# Fitting a nanobody to a Micrococcales single-strand DNA-binding protein

How can a binder grip a surface that mixes small residues and exposed backbone with long, positively charged arginines? The former offer little to hold, while the latter are flexible and comfortable in water. This was the problem facing a nanobody designed against a single-strand DNA-binding protein from Micrococcales.

Target sequence: MDADEVGPGDENAVRLAGRVTGVAPIRVLPSGDAVQTVRVTVGRPARRGEAGRAAVDAIDVACWTAQTRRVAGRLGVGDRVEVEGALRRRFFRTGAGAASRYEVEAGRIRRTRSVTTARAASPPSG

Starting nanobody: EVQLVESGGGVVQPGGSLRLSCAASGFTISTYMMYWYRQAAGIERELIASITTGGRTNYVDSVKGRFTISRDNSENTMYLQMNSLRAEDTGLYYCATLTWVGDRLEPVWGQGTLVTVSS

Predicted complex (target, then binder):
């Protein structure tokens, strides 16, 4: 561990849990690196005295490693996931100049509940 | 130049069936998660079904057991088989996917195909 790169008090940790509402196609960079992004929708708790209409946040979760991409590629809409990772600000250019957006970079993503689909596998005959 | 074109909509009686098609061009459908949405008059589009790259499907409760999403990779086409149709299934049906536009992840929609369920 080099003495000049990371401050010992630095922290960037995100944990979230929610439902998958989208899975993007894998994007392969010129370097050969690949990323797969999962859109995770997370509810906000209802406030005191309010009707139960909670708002939601749609959060894009970037999966850069082979392990996290393997999980991402198996997810379907409606699955529940837990994500541990870091908040990342991505910079890019537009016609109006420099711009940025935030995403979560997954260190770990796992499916905690899957939505069962009907199977063609031999169910017991009644 | 990702494009989606729906077809197969029409007028059917309650209890009838329709099969919708979503022809894709500009990408290989088997490498994308694909979606069906519908929009009734005066209501926001709602997701009704999806299919993963591995063929795993998901449905909202109102269509489970009646609708089946599938795809044919050789024809680069997704389908929605709709059985036991009800009046509340009337609406515009859109196929969709997510794709990259620069650094933003954006939906791509077809133009929609109209399904009308009436006597």

All structures and effects on binding were inferred from computational predictions, not measured. Numbering runs sequentially along each chain and follows no antibody scheme.

At the start, the nanobody's first two binding loops, CDR1 and CDR2, lay around target Val23 and Val77, while CDR3 reached toward target Arg27, Phe92 and Arg101. Each mutant was made from the current lead and compared with it, and only predicted improvements were carried forward.

## Trp100 to Gly

Following Trp100 to Gly, predicted binding was greatly reduced. This CDR3 tryptophan had rested against target Ala24, Arg27 and Thr37, and without it the nanobody could not be placed reliably. Glycine probably cost both a broad contact surface and some loop rigidity.

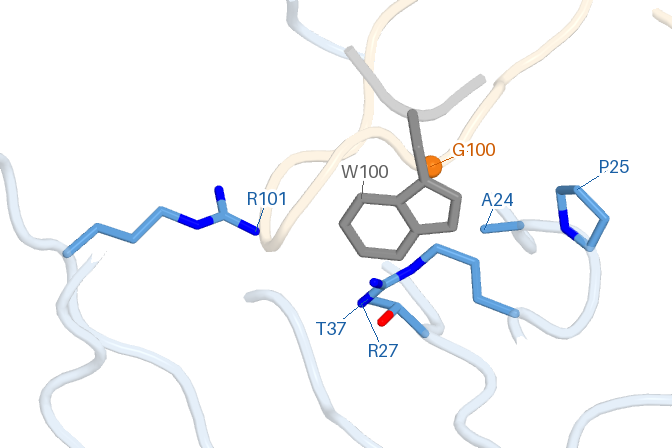
Trp100 to Gly, with the old side chain gray, the new residue orange, and target Ala24, Pro25, Arg27, Thr37 and Arg101 blue. Throughout, dashed lines are the polar contacts of just the one model drawn; the text goes by what most predictions agree on, which may be fewer bonds.

## Leu98 to Pro and Trp100 to Ser

With Leu98 to Pro and Trp100 to Ser, the nanobody was predicted to bind far less tightly. Binder Leu98 had covered target Gly22, and the mutant had no dependable binding position. Losing the tryptophan again may have been enough, although proline could also have distorted CDR3.

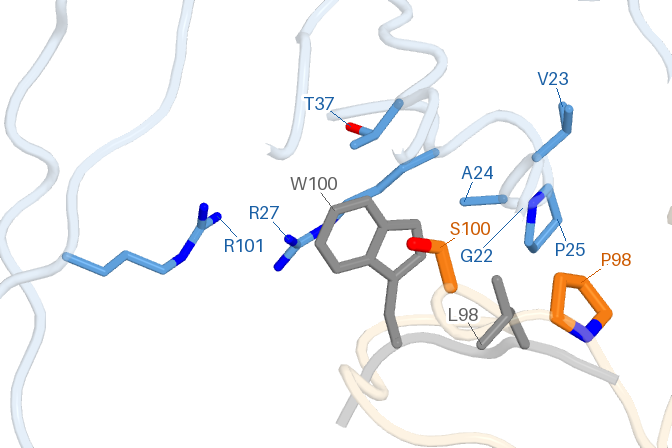
Leu98 to Pro and Trp100 to Ser, overlaid on the earlier pose near target Gly22, Ala24 and Arg27.

## Gly102 to Ile

Computed affinity following Gly102 to Ile turned out lower. The glycine's backbone had hydrogen-bonded to target Arg27, whereas the mutant's placement was uncertain. A bulky, branched residue may not have suited the backbone shape at this point in CDR3.

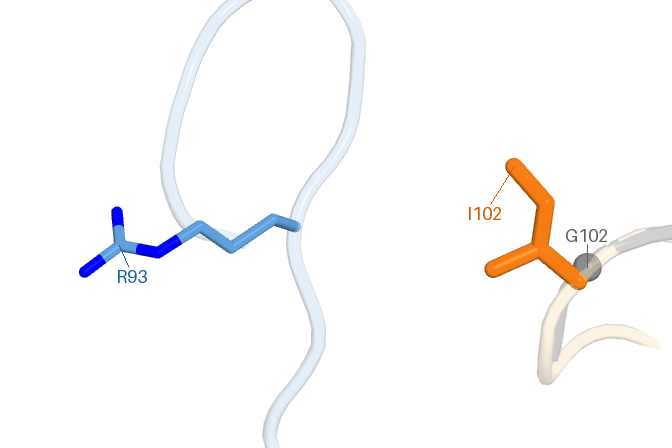
Gly102 to Ile, shown with target Arg93.

## Asp103 to Glu

The Asp103 to Glu mutant outperformed the starting design in the predictions and became the current lead. Glutamate kept the salt bridge to target Arg27, the contact with Phe92 and the backbone hydrogen bond to Arg101, and added a bridge to target Arg90 that later models did not retain.

The pose also shifted, bringing binder Glu44, Leu98 and Trp100 against target Arg53, Arg39 and Arg101, respectively. One extra methylene plausibly gave the carboxylate easier reach among the arginines.

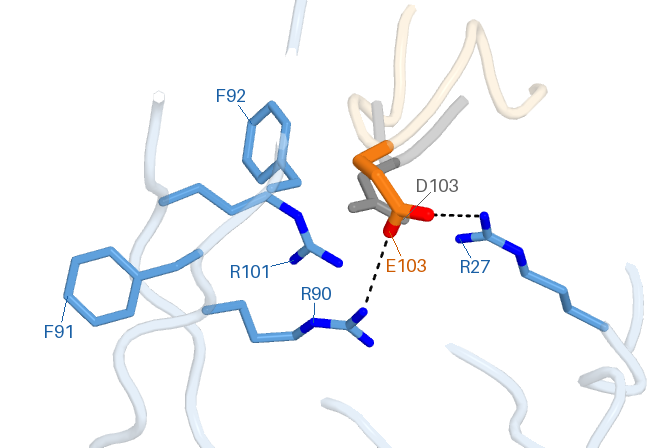
Asp103 to Glu among target Arg27, Arg90, Phe92 and Arg101.

## Met33 to Tyr

Following Met33 to Tyr, predicted binding was enhanced, and the substitution joined Glu103 in the current lead. This CDR1 methionine had touched target Val23 and Gly76. Tyrosine stayed against Val23 and hydrogen-bonded to the backbone of target Leu75. A ring tipped with a hydroxyl seemed to suit a nonpolar patch bordered by available backbone.

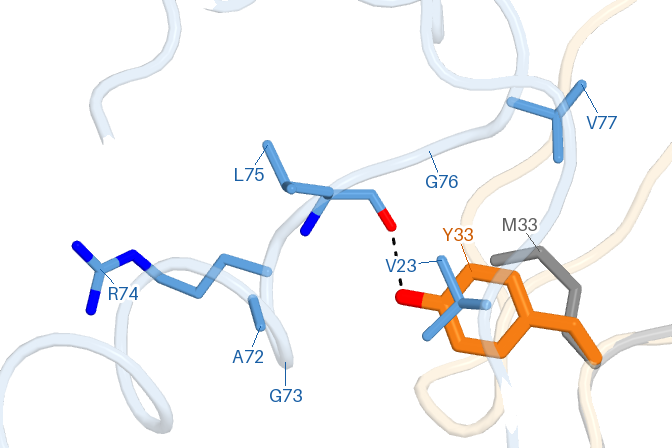
Met33 to Tyr beside target Val23, Leu75 and Gly76.

## Glu103 to Asp and Arg104 to Pro

With Glu103 to Asp and Arg104 to Pro, the nanobody was expected to bind much less tightly. Both CDR3 residues had contacted target Phe92, and the glutamate had paired with target Arg27 and Arg101. No trustworthy pose emerged, and the shorter acid, the constrained proline backbone or both could have been responsible.

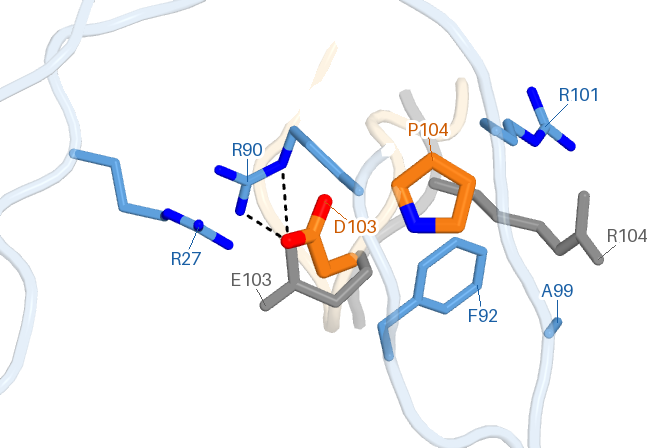
Glu103 to Asp and Arg104 to Pro near target Arg27, Phe92 and Arg101.

## Gly55 to Asp and Arg104 to His

Modelled affinity following Gly55 to Asp and Arg104 to His came out lower. In CDR2, where glycine had lacked a consistent partner, aspartate met target Arg119 and formed a backbone-to-backbone hydrogen bond with Ala120. In CDR3, histidine only grazed target Phe92 and Arg101, whereas arginine had lain against Phe92. That weakened contact may have outweighed the gains, but neither substitution was tested alone.

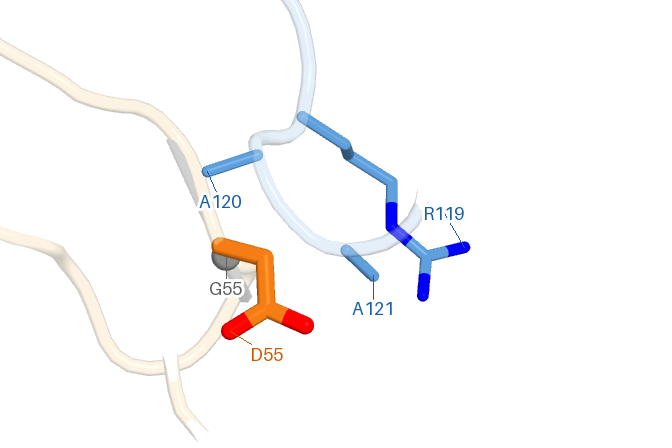
Gly55 to Asp beside target Arg119, Ala120 and Ala121.

## Asn58 to Tyr and Pro107 to Asp

Together, Asn58 to Tyr and Pro107 to Asp surpassed the current lead in predicted binding, and both were carried forward. In CDR2, tyrosine gave up asparagine's hydrogen bond to the target Val77 backbone, kept the contact with Val115 and spread over Val77 and Gly78. In CDR3, aspartate brushed target Arg39, where proline had made no lasting contact.

Binder Ile51 also gained contact with target Ala120, while binder Trp100 left target Ala24 and Thr37. Covering the valines with a ring was a plausible benefit, though an acid near an arginine may also have helped.

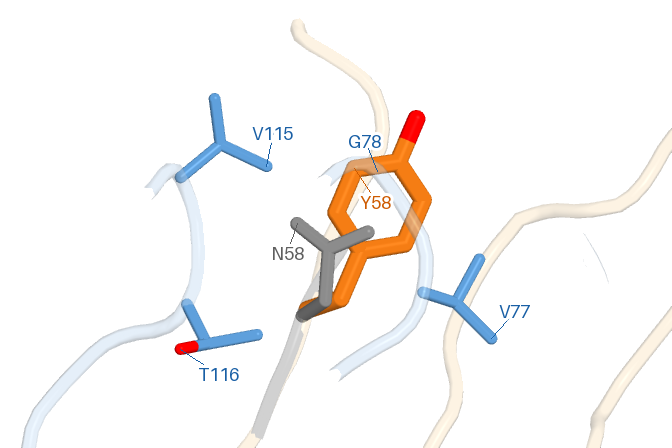
Asn58 to Tyr beside target Val77, Gly78, Val115 and Thr116.

## Thr57 to Leu

Following Thr57 to Leu, predicted binding was essentially unaltered, so threonine stayed. It had hydrogen-bonded to target Thr117 through both backbone and side chain, and touched Ala120. Leucine kept some backbone bonding and lay along target Ala118, Arg119 and Ala120, but the salt bridge from binder Glu44 to target Arg53 was among the losses elsewhere. Added nonpolar contact in CDR2 apparently balanced what was given up.

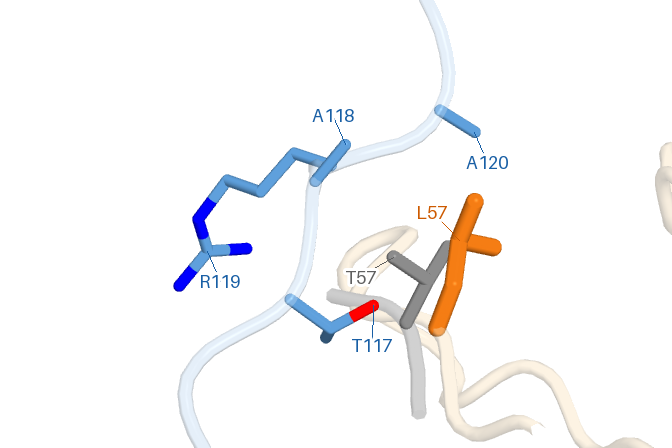
Thr57 to Leu alongside target Thr117 through Ala120.

## Glu103 to Asp

With Glu103 to Asp alone, the modelled nanobody bound less tightly. Aspartate still reached target Arg27 and Phe92 but lost the backbone hydrogen bond to Arg101. Binder Glu44 and Gly54 also lost their links to target Arg53 and Arg119. Since the charge was unchanged, side-chain length was the likely difference.

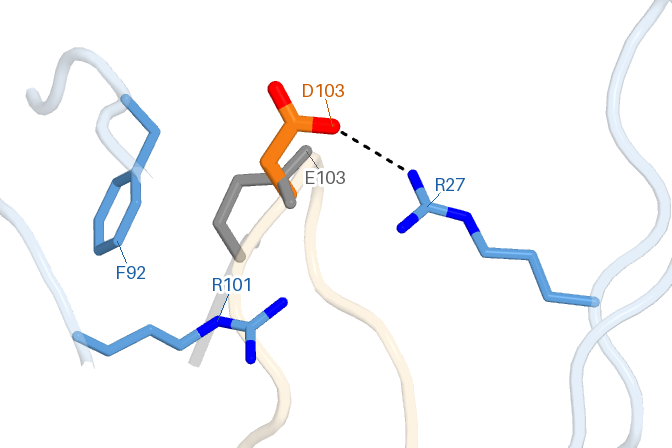
Glu103 to Asp with target Arg27, Phe92 and Arg101.

## Leu98 to Ala and Glu103 to Asp

Predicted affinity following Leu98 to Ala and Glu103 to Asp turned out far lower. The leucine had leaned on target Gly22 and Arg39, and the mutant could not be positioned with confidence. The drop exceeded that for aspartate alone, suggesting that leucine's bulk helped seat CDR3.

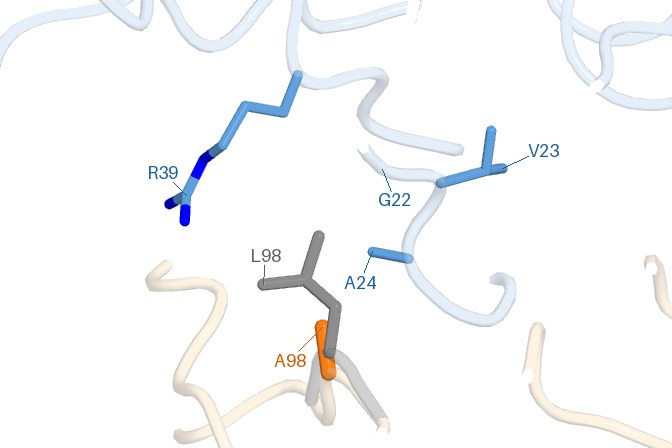
Leu98 to Ala, overlaid on the earlier pose near target Gly22 and Arg39.

## Tyr35 to Met

The Tyr35 to Met mutant roughly matched the current lead in computed binding and was not kept. This CDR1 tyrosine had contacted target Gly22 and Val77 and hydrogen-bonded to the Val23 backbone. Methionine merely skimmed target Thr21 and Val77, and binder Leu47 lost touch with Val77. The contacts did not explain why this cost so little.

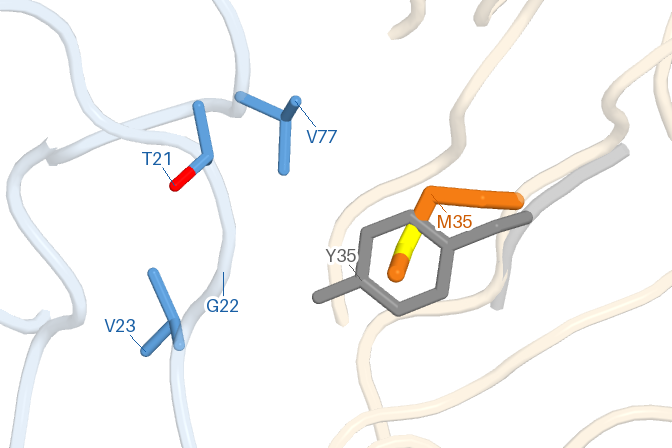
Tyr35 to Met near target Thr21, Gly22, Val23 and Val77.

## Tyr35 to Leu

Following Tyr35 to Leu, predicted binding was again about the same, and tyrosine remained. Leucine touched only target Val77, which lost its contacts with binder Leu47, Ser50 and Tyr58. Both replacements at this position suggested that the tyrosine's hydrogen bond was dispensable.

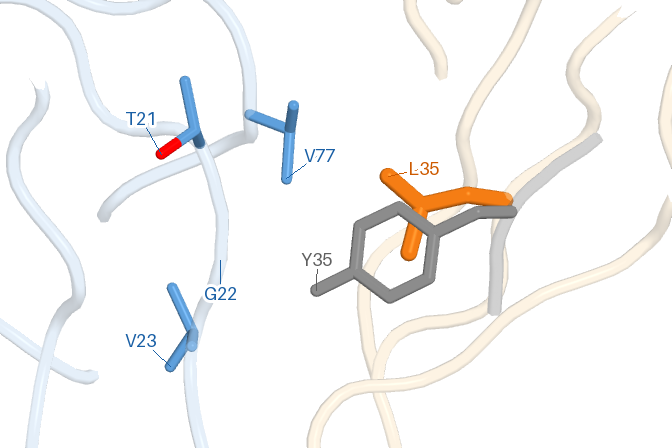
Tyr35 to Leu near target Thr21, Gly22, Val23 and Val77.

## Thr99 to Val and Glu103 to Asp

With Thr99 to Val and Glu103 to Asp, the nanobody was predicted to bind far less tightly. Valine lost threonine's faint contact with target Pro25, and aspartate retained only the bridge to target Arg27. Binder Trp100 left target Arg101 and hydrogen-bonded to the Pro25 backbone, while binder Leu105 lost its backbone bond to target Arg39. Valine resembles threonine in shape, so the missing hydroxyl may have unsettled a CDR3 already weakened by aspartate.

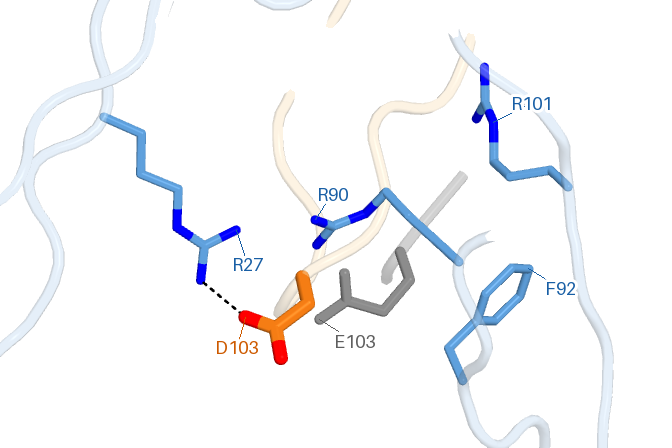
Glu103 to Asp among target Arg27, Arg90, Phe92 and Arg101.

## Ser50 to Arg

Computed affinity following Ser50 to Arg was much lower. The small CDR2 serine had sat against target Val77, and the mutant found no convincing pose. There was probably no room for a long, charged side chain beside a valine already surrounded by binder residues.

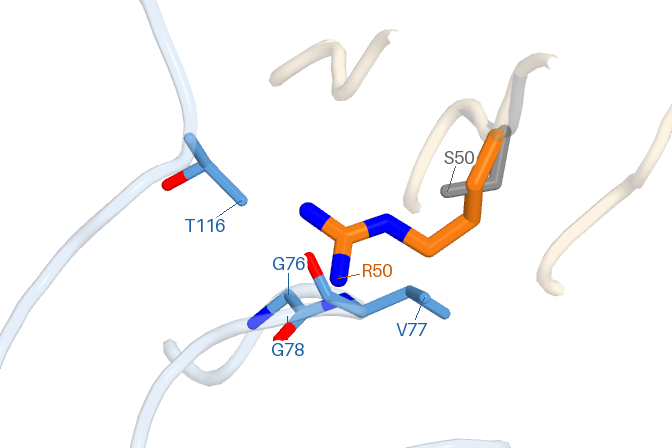
Ser50 to Arg, overlaid on the earlier pose near target Gly76, Val77, Gly78 and Thr116.

## Tyr58 to Asn and Arg104 to Pro

The pair Tyr58 to Asn and Arg104 to Pro fell far short of the current lead in the predictions. It removed the ring covering target Val77, Gly78 and Val115 along with the arginine against target Phe92, leaving the complex poorly defined. Disturbing CDR2 and CDR3 together may have loosened both patches, though their shares could not be separated.

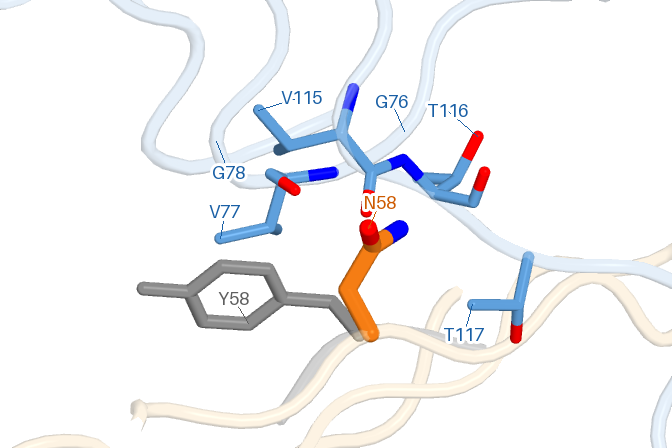
Tyr58 to Asn, overlaid on the earlier pose near target Val77, Gly78 and Val115.

## Tyr32 to Phe

Following Tyr32 to Phe, predicted binding was little changed, and the substitution was not adopted. Either ring rested on target Pro25, so this CDR1 hydroxyl seemed unnecessary. Elsewhere, gains and losses appeared to cancel: binder Arg56 gained a salt bridge to target Asp79 and contact with Thr117, while binder Leu47, Ile51 and Gly54 lost contacts.

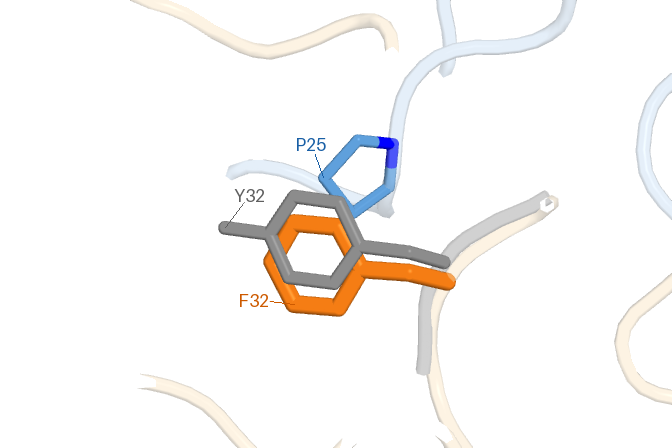
Tyr32 to Phe beside target Pro25.

## Tyr58 to Asn and Glu103 to Asp

With Tyr58 to Asn and Glu103 to Asp, the nanobody was expected to bind far less tightly. Asparagine touched target Gly76 instead of Val77, Gly78 and Val115, and aspartate again lacked the backbone bond to target Arg101. Binder Tyr33 gained a bond to the target Gly73 backbone, but binder Tyr35, Ile51 and Gly54 lost contacts. The drop exceeded that for aspartate alone, supporting a contribution from the ring at position 58.

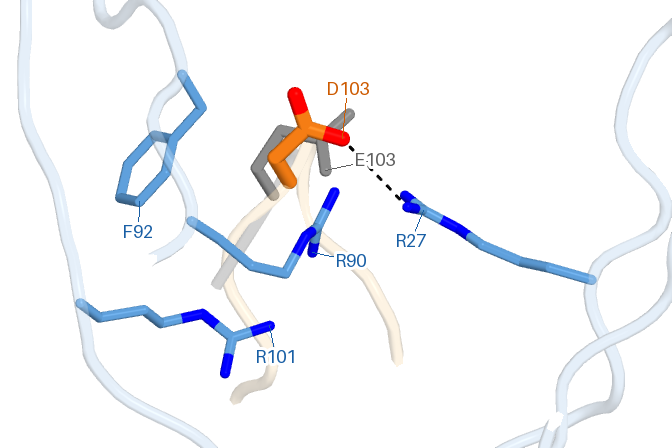
Glu103 to Asp near target Arg27, Arg90, Phe92 and Arg101.

## The resulting design

The best design carried Met33 to Tyr, Asn58 to Tyr, Asp103 to Glu and Pro107 to Asp. Its predicted binding was far better than that of the starting nanobody, although the interface was modelled with only moderate confidence.

Final sequence: EVQLVESGGGVVQPGGSLRLSCAASGFTISTYYMYWYRQAAGIERELIASITTGGRTYYVDSVKGRFTISRDNSENTMYLQMNSLRAEDTGLYYCATLTWVGERLEDVWGQGTLVTVSS

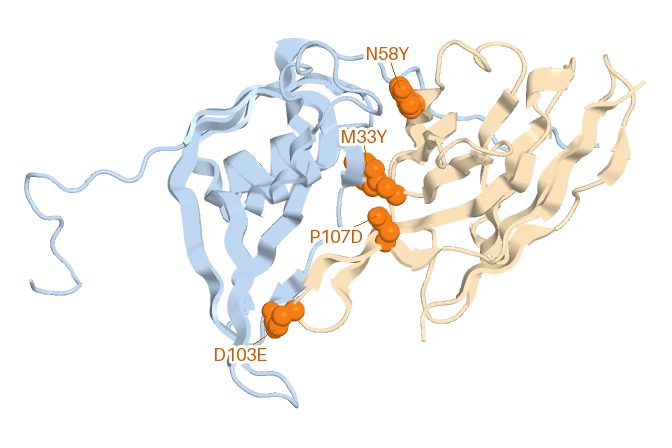
The whole final complex, with the target pale blue, the nanobody pale orange and the substituted side chains as orange spheres.

## What this target wants from a binder

In CDR3, the predictions favored a large aromatic at position 100 against target Arg27 and Arg101, and glutamate over aspartate at 103 to pair with Arg27. They also preferred glycine to isoleucine at 102. Binder Leu98, Thr99 and Arg104 seemed worth keeping, though that evidence came only from paired substitutions, and the contribution of Asp107 was never isolated.

Around target Val23 and Val77, the predictions favored tyrosines at binder positions 33 and 58, the first bonding to exposed backbone and the second covering nonpolar surface, with a small residue at 50. Other binder positions were more forgiving: 32 accepted phenylalanine, 35 methionine or leucine, and 57 leucine.

The predictions argued against stripping the ring from binder position 100, shortening the acid at 103 or crowding target Val77 with arginine. New prolines at 98 or 104 also looked risky, although each always came with another damaging substitution.